Designing a minibinder against Csm2

A tyrosine, flanked along its helix by two arginines, lies at the heart of this site on the CRISPR system Cms protein Csm2 from Desulfobacterales. The binder is an 80-residue miniprotein. All structures and binding changes described here come from computation on predicted interfaces, with nothing measured.

Target: MRVADEIKAHFDKNKNHQFGDVPASTIVKWAESCKFKERQLTPTQMRRFYDAIRGVWDDPKMKNMADGDKLEEMFLARLIFLRPAFAGAVRKNKIPPAFKEIMDQSIQKVKKKKDMYKFVKFFEAIIQYAE

Starting design: MLTKEQIEALKKIADFYFWLLKGILSSQGKEAAIKYYERIVKKAAKKAGISEEETSKAFNKLIGVFFSSDGKEIEFDYKN

Structure prediction before any mutation:
């Protein structure tokens, strides 16, 4: 089963859960299961996306939030705007469609600070497990 | 001593992985970042067909990733 399908299935079974509710072991399992090759995930594109993600996470307003606090619209918008960037990168053959699907499924489930933390860790793990 | 092909192979591995080390250091701490660096060195050494020691020395010169003498600091020069 594709990792994007596993993510969707998880949240179909757990409709009240967001990304932060996913156990860390499951996050790592999903990231390891991606099995992307280095050539599929160009460093320029991955650094671009990670810088945007870290920009949200490292923002002083984010650092002052409690784990259960909902993200302000400004943070949600910054994450949502990654989706067109993923789509454009797929069109230019810069990233695999599977990577975009995985990111889209994950971003939809980021609503609170704790969700954002797990999402950052998931992105890092996907790259750490690339071959 | 290293061939041009070996240097290019090391650069490609570094370009793919090393931009993440700063984030890992911030998110997971120094020990995790050191372990991740060591994994990169092992992978790069295998791909380049050279020792891990030679690989680490090359990375120090190519991208400026250093450990302090006491092993508690990581410095790196991250290219755009």
């Amino acid at each position: 089963m594709r990792v994007a399908d596993e993510i969707k299935a998880h949240f179909d079974k757990n409709k009240n859960h967001q990304f932060g509710d996913v156990p860390a072991s499951t996050i790592v399992k999903w990231a390891e299961s991606c099995k992307f090759k280095e050539r599929q995930l160009t460093p320029t594109q991955m650094r671009r996306f990670y810088d945007a993600i870290r920009g949200v996470w490292d923002d002083p307003k984010m650092k002052n939030m409690a784990d259960g606090d909902k993200l302000e619209e400004m943070f949600l918008a910054r994450l949502i705007f990654l989706r067109p960037a993923f789509a454009g990168a797929v069109r230019k053959n810069k990233i695999p469609p599977a990577f975009k699907e995985i990111m889209d499924q994950s971003i939809q489930k980021v609503k609170k600070k704790k969700d954002m933390y797990k999402f950052v860790k998931f992105f890092e793990a996907i790259i750490q497990y690339a071959e | 001593m290293l061939t041009k092909e070996q240097i290019e192979a090391l650069k490609k591995i570094a370009d793919f992985y090393f931009w993440l080390l700063k984030g890992i250091l911030s998110s997971q701490g120094k020990e995790a970042a050191i372990k991740y660096y060591e994994r990169i060195v092992k992978k790069a050494a295998k791909k380049a067909g050279i020792s891990e020691e030679e690989t680490s020395k090359a990375f120090n010169k190519l991208i400026g990733v250093f450990f302090s003498s006491d092993g508690k600091e990581i410095e790196f020069d991250y290219k755009n």

The binder's first helix runs across the site, laying Trp19 and Leu20 against the target's Tyr50 and Ile127. Its Phe16 and Tyr17 meet target Glu38, while Ser27 reaches target Arg54. The second helix contributes along the edge. Every edit is to the binder.

The first trial, Phe16Tyr, Tyr17Arg and Ser27Phe, is predicted to strengthen binding greatly. Tyr16 adds a hydrogen bond to the target's Leu41 backbone, and Arg17 forms a salt bridge with target Glu38 while bonding to the backbone of Ile127, Gln128 and Ala130. Phe27 trades serine's hydrogen bond for packing against target Arg54, Trp57, Tyr117, Val120, Lys121 and Glu124. Filling that pocket plausibly helps, though the edits share the credit. All three carry forward.

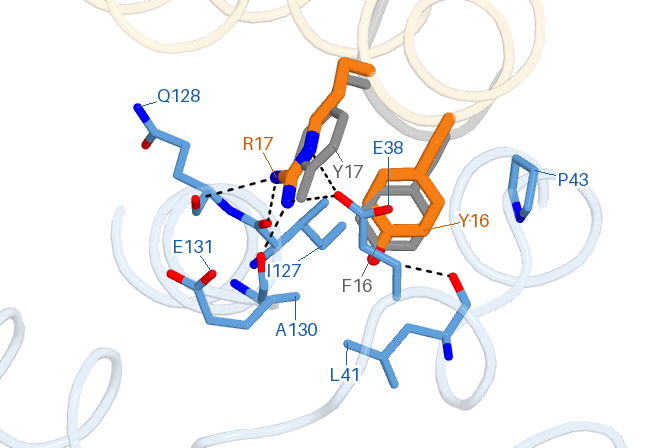
Phe16Tyr and Tyr17Arg near Glu38, Leu41 and Ala130, with old side chains gray, new ones orange and target residues blue. Throughout, dashed lines are the polar contacts of just the one model drawn; a bond that most other predictions lack is treated as absent in the text.

Trp19Phe with Ser26Tyr and Lys43Leu ranks far worse, and the binder can no longer be placed reliably. Trp19 had covered target Met46, Arg47, Tyr50 and Ile127, probably too broad a surface for phenylalanine. The other edits remove partners for target Arg54 and Glu38.

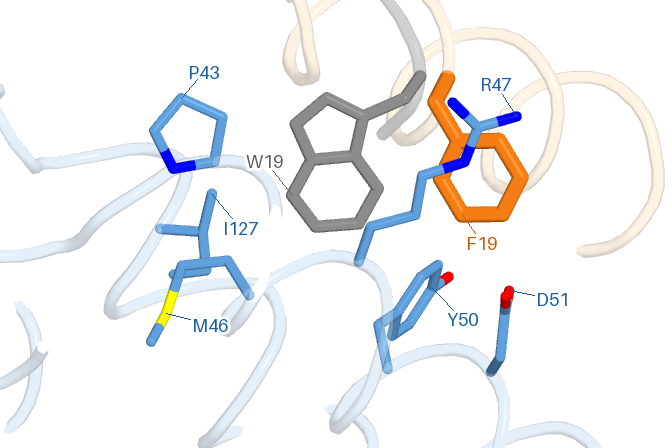
Trp19Phe beside target Met46, Arg47, Tyr50 and Ile127.

Tyr16Phe, Leu20Ala and Gln28Glu are strongly disfavored by the calculation, leaving the binding mode uncertain. Alanine likely leaves a gap where Leu20 touched target Tyr50 and Ile127, and Glu28 would put a negative charge beside target Glu124. Phe16 was compatible with the starting interface, so it is less suspect.

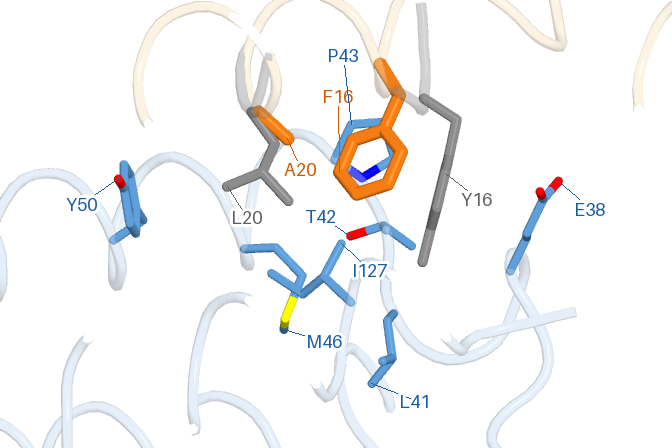
Tyr16Phe and Leu20Ala laid onto the earlier pose, near target Leu41, Pro43, Tyr50 and Ile127.

Leu20Lys and Ile24Leu are expected to reduce affinity sharply. No dependable complex emerges, but lysine would bring a charge into the hydrophobic contact with target Tyr50 and Ile127. That seems costlier than reshaping residue 24 against target Glu124 and Gln128.

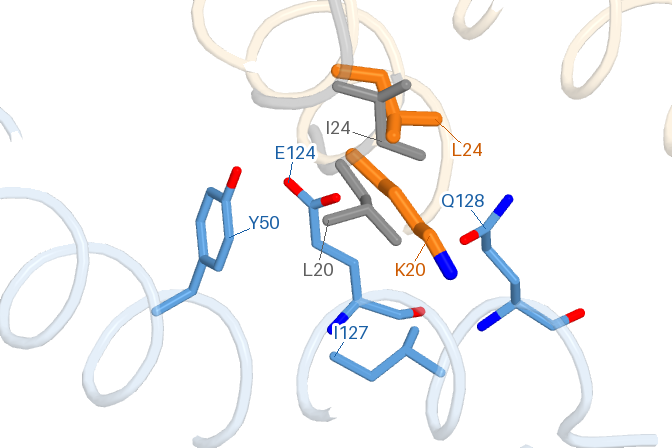
Leu20Lys and Ile24Leu on the earlier pose, with target Tyr50, Glu124, Ile127 and Gln128.

Tyr16Val, Arg17Asn and Leu20Ala together rank far worse, with no trustworthy placement. All three shorten side chains, presumably withdrawing the binder from target Glu38, Pro43 and Ile127 at once.

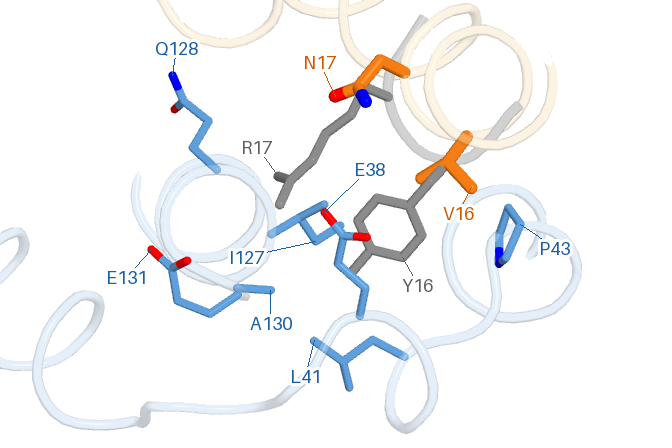
Tyr16Val and Arg17Asn overlaid on the earlier pose, near target Glu38, Pro43 and Ile127.

The trial of Arg17Asn, Tyr36Ile and Arg39Lys is predicted to destabilize the complex severely, and its geometry is unresolved. Asparagine is probably too short to span target Glu38 and the backbone around Ile127. Residue 36 also loses the ring that rested on target Gln128, whereas Arg39 had only grazed the target.

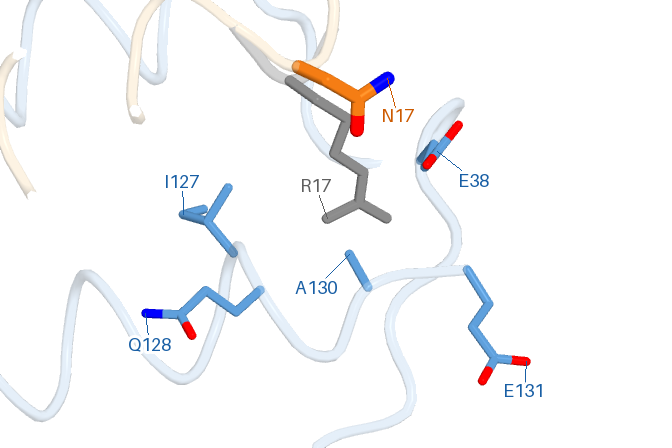
Arg17Asn with target Glu38, Ile127, Gln128 and Ala130.

Arg17Phe with Phe27Trp is predicted to weaken binding greatly. Phe17 still touches target Glu38 but gives up the salt bridge and backbone hydrogen bonds. Trp27 keeps the pocket contacts and adds a hydrogen bond to target Glu124, yet binder Gly23 loses its bond to target Tyr50. Lost polar contacts and a helix nudged by the larger ring are both plausible causes.

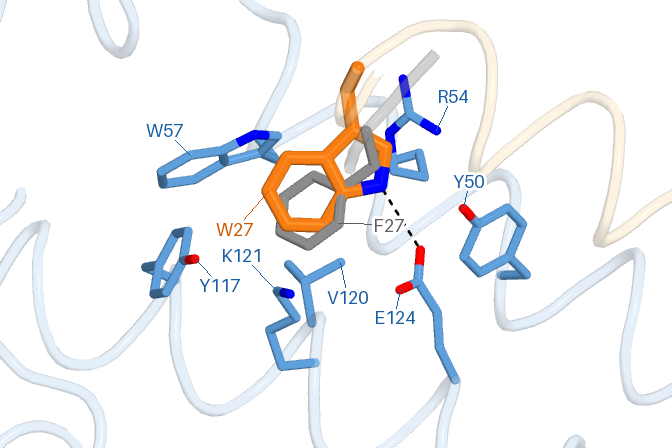
Phe27Trp among target Arg54, Trp57, Tyr117, Val120 and Glu124.

The calculation heavily disfavors Gly23Trp, Ser26Thr and Lys43Arg, and cannot settle on a pose. Gly23 lies close enough for its backbone to hydrogen-bond with target Tyr50 and Arg54, so tryptophan probably has no room. The other edits conservatively alter partners of target Arg54 and Glu38.

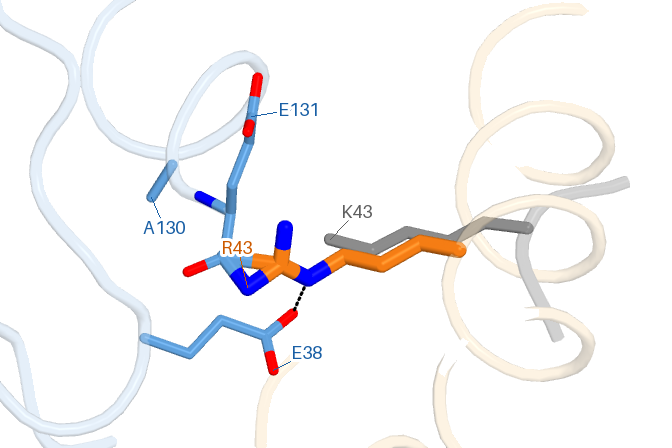
Lys43Arg near target Glu38, Ala130 and Glu131.

Tyr16His, Ile24Thr and Arg39Ile are expected to enhance affinity. His16 stays against target Glu38 and Pro43, though without the bond to Leu41 in this model. Thr24 replaces packing with a hydrogen bond to target Gln128, perhaps suiting that polar edge, and Ile39 remains peripheral. The salt bridge to Glu38 from binder Lys43 passes to binder Lys47. These exchanges do not clearly explain the gain, but this becomes the best design so far.

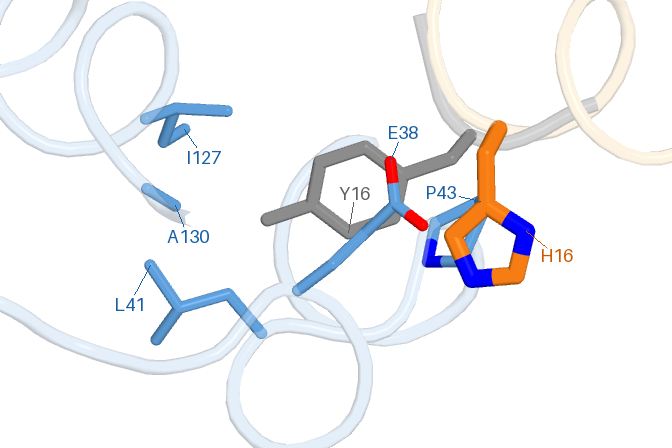
Tyr16His beside target Glu38, Leu41 and Pro43.

Phe27Leu with Tyr36Phe ranks far worse. Leu27 stays in the pocket but loses target Lys121, and binder Gly23 again loses its bond to target Tyr50. Phe36 still rests on target Gln128, which points suspicion at the smaller, nonaromatic leucine.

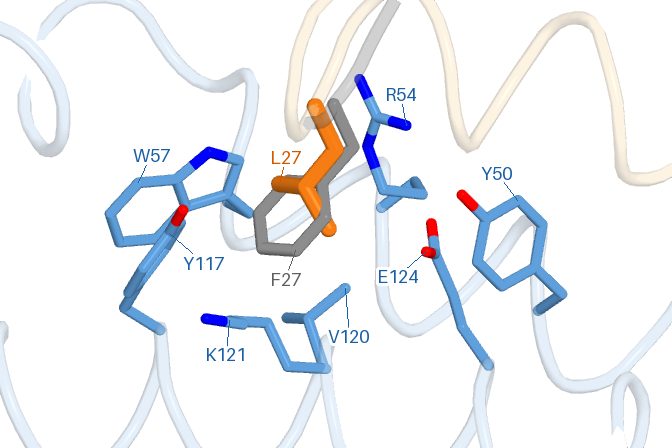
Phe27Leu facing target Arg54, Trp57, Val120 and Lys121.

For Ser26Trp and Ile39Thr, the prediction is much weaker binding, without a credible pose. Ser26 had hydrogen-bonded to target Arg54, which a bulky indole may crowd instead. Ile39 had little target contact to lose.

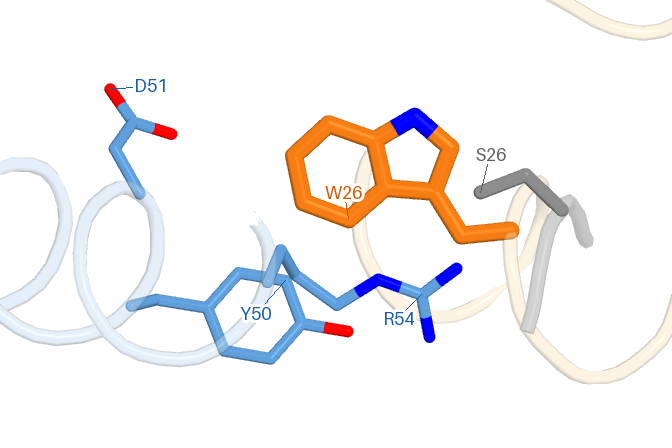
Ser26Trp near target Tyr50, Asp51 and Arg54.

Trp19Ile and Tyr36Gln are predicted to destabilize the complex greatly, leaving its arrangement in doubt. Both remove aromatic surface, from the target's Met46 and Tyr50 patch and from its Gln128 respectively. Isoleucine seems a poor substitute for the broad, flat indole.

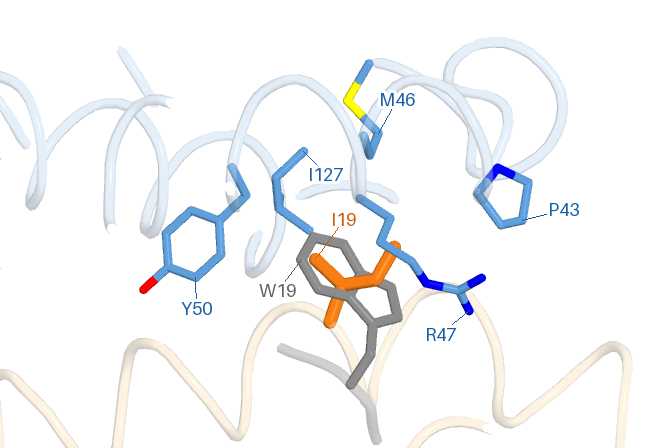
Trp19Ile against target Met46, Arg47, Tyr50 and Ile127.

Trp19Tyr, Leu20Arg and Phe27Tyr rank far worse, and no convincing fit is found. Each adds a hydroxyl or charge to a packing position, two facing target Tyr50 and one the Trp57 pocket. Burying those groups may be costly.

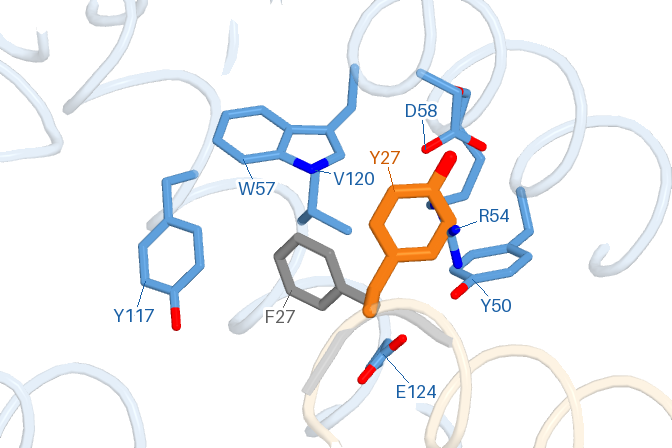
Phe27Tyr laid onto the earlier pose, with target Arg54, Trp57, Tyr117 and Val120.

A large drop in affinity is expected from Leu20Val, Ser26Val and Gln28Glu. The pose is unreliable, but valine would shorten the reach toward target Tyr50 at position 20 and remove the hydroxyl serving target Arg54 at position 26. Glu28 again risks repelling target Glu124.

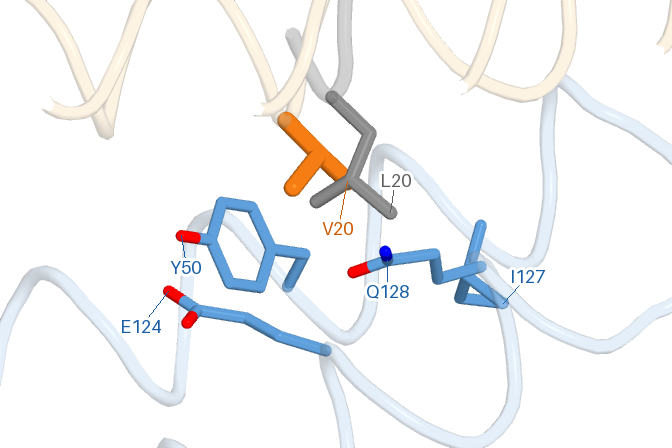
Leu20Val beside target Tyr50, Glu124 and Ile127.

Arg17Lys with Phe27Arg is strongly disfavored by the calculation, which yields no secure placement. Lysine keeps the charge but probably cannot reproduce arginine's spread of hydrogen bonds to the target backbone. Arg27 would put a positive charge near target Arg54 and Lys121.

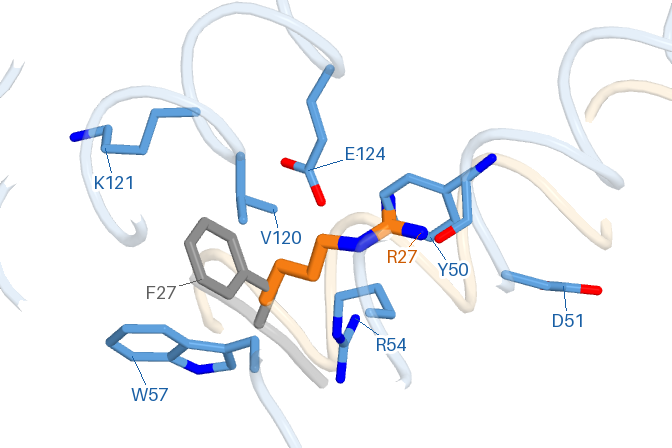
Phe27Arg on the earlier pose, among target Arg54, Trp57 and Lys121.

Arg17Asn, Thr24Arg and Tyr36Trp are predicted to weaken binding severely, with the orientation undetermined. Asparagine again removes the salt bridge to target Glu38, while the larger side chains at 24 and 36 may crowd target Gln128.

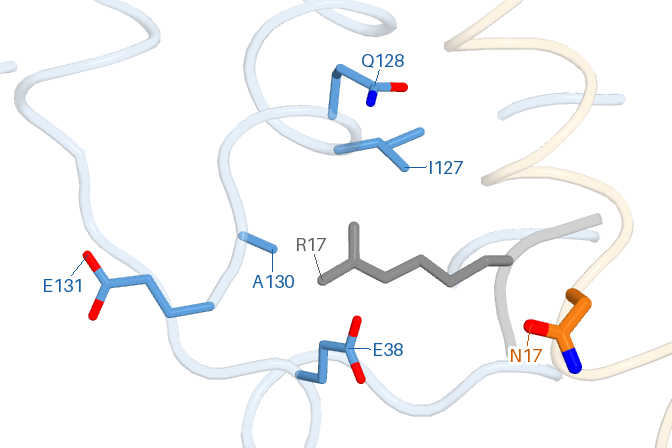
Arg17Asn near target Glu38, Ile127 and Ala130.

Arg17Tyr with Tyr36Phe ranks better, and both edits are kept. Tyr17, the starting residue, gives up the salt bridge and backbone bonds but hydrogen-bonds to target Glu38 and packs against both it and Ile127. Phe36 retains target Gln128, and binder Gln28 gains contact with target Lys121. Arginine's charge is thus dispensable here, and a ring with a polar tip may suit this spot, although neither edit is tested alone.

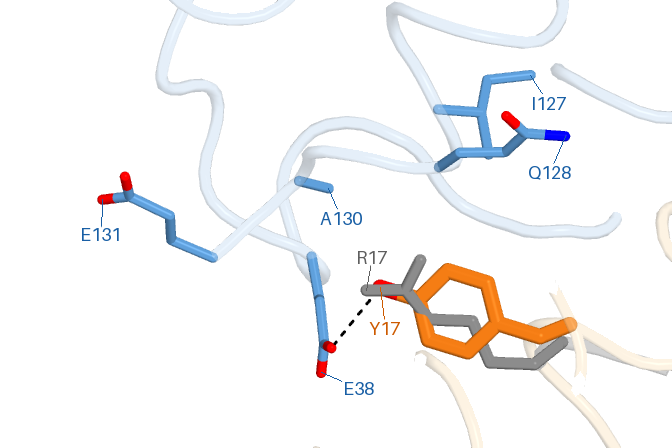
Arg17Tyr with target Glu38, Ile127 and Gln128.

Tyr17Ile, Trp19Phe and Lys43His are expected to reduce affinity greatly, and no reliable pose remains. Isoleucine cannot hydrogen-bond to target Glu38, phenylalanine would cover less of the Tyr50 patch, and histidine may fall short of the target's Ala130 backbone, which Lys43 had reached.

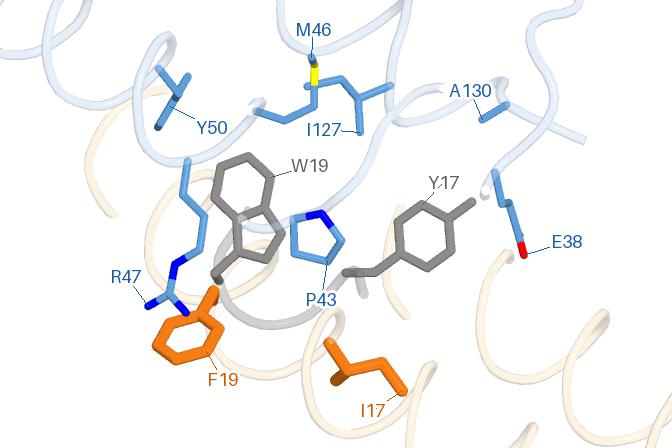
Trp19Phe and Tyr17Ile laid onto the earlier pose, near target Glu38, Met46, Tyr50 and Ile127.

The best design overall comes from the Arg17Tyr and Tyr36Phe trial. It ranks far better than the start, with a confidently predicted interface, and carries the net edits Phe16His, Ile24Thr, Ser27Phe, Tyr36Phe and Arg39Ile.

Final design: MLTKEQIEALKKIADHYFWLLKGTLSFQGKEAAIKFYEIIVKKAAKKAGISEEETSKAFNKLIGVFFSSDGKEIEFDYKN

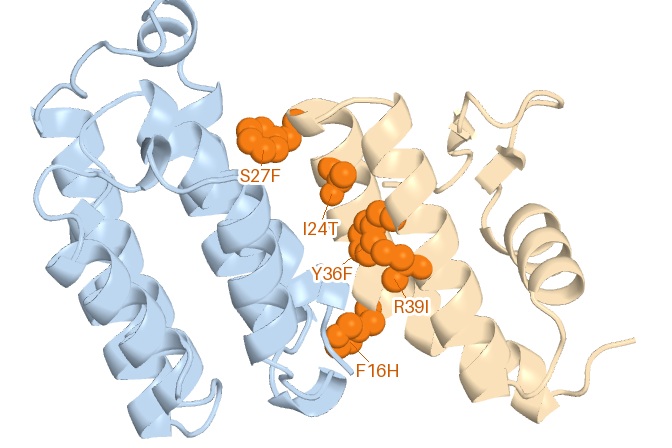
The whole final complex, target pale blue and binder pale orange, with side chains that differ from the start as orange spheres.

The predictions favor a helix with a hydrophobic center: Trp19 and Leu20 on the target's Tyr50 and Ile127, Gly23 allowing close approach, and Phe27 in the pocket by target Trp57, Tyr117 and Val120. Around target Glu38 they favor side chains that both pack and hydrogen-bond, namely Tyr17 and His16, which in the final model bonds to the target's Glu38 and Leu41 backbone. Neutral polar residues suit the rim, with Ser26 meeting target Arg54, Thr24 meeting Glu124 and Gln128, and Gln28 meeting Glu124. On the second helix, Phe36 covers target Gln128 and Lys43 reaches the Ala130 backbone.

Since edits always come in groups, the warnings are inferences. The calculations argue against shrinking or charging the hydrophobic center, replacing Phe27, adding bulk at 23 or 26, shortening residue 17, and placing an acid beside target Glu124.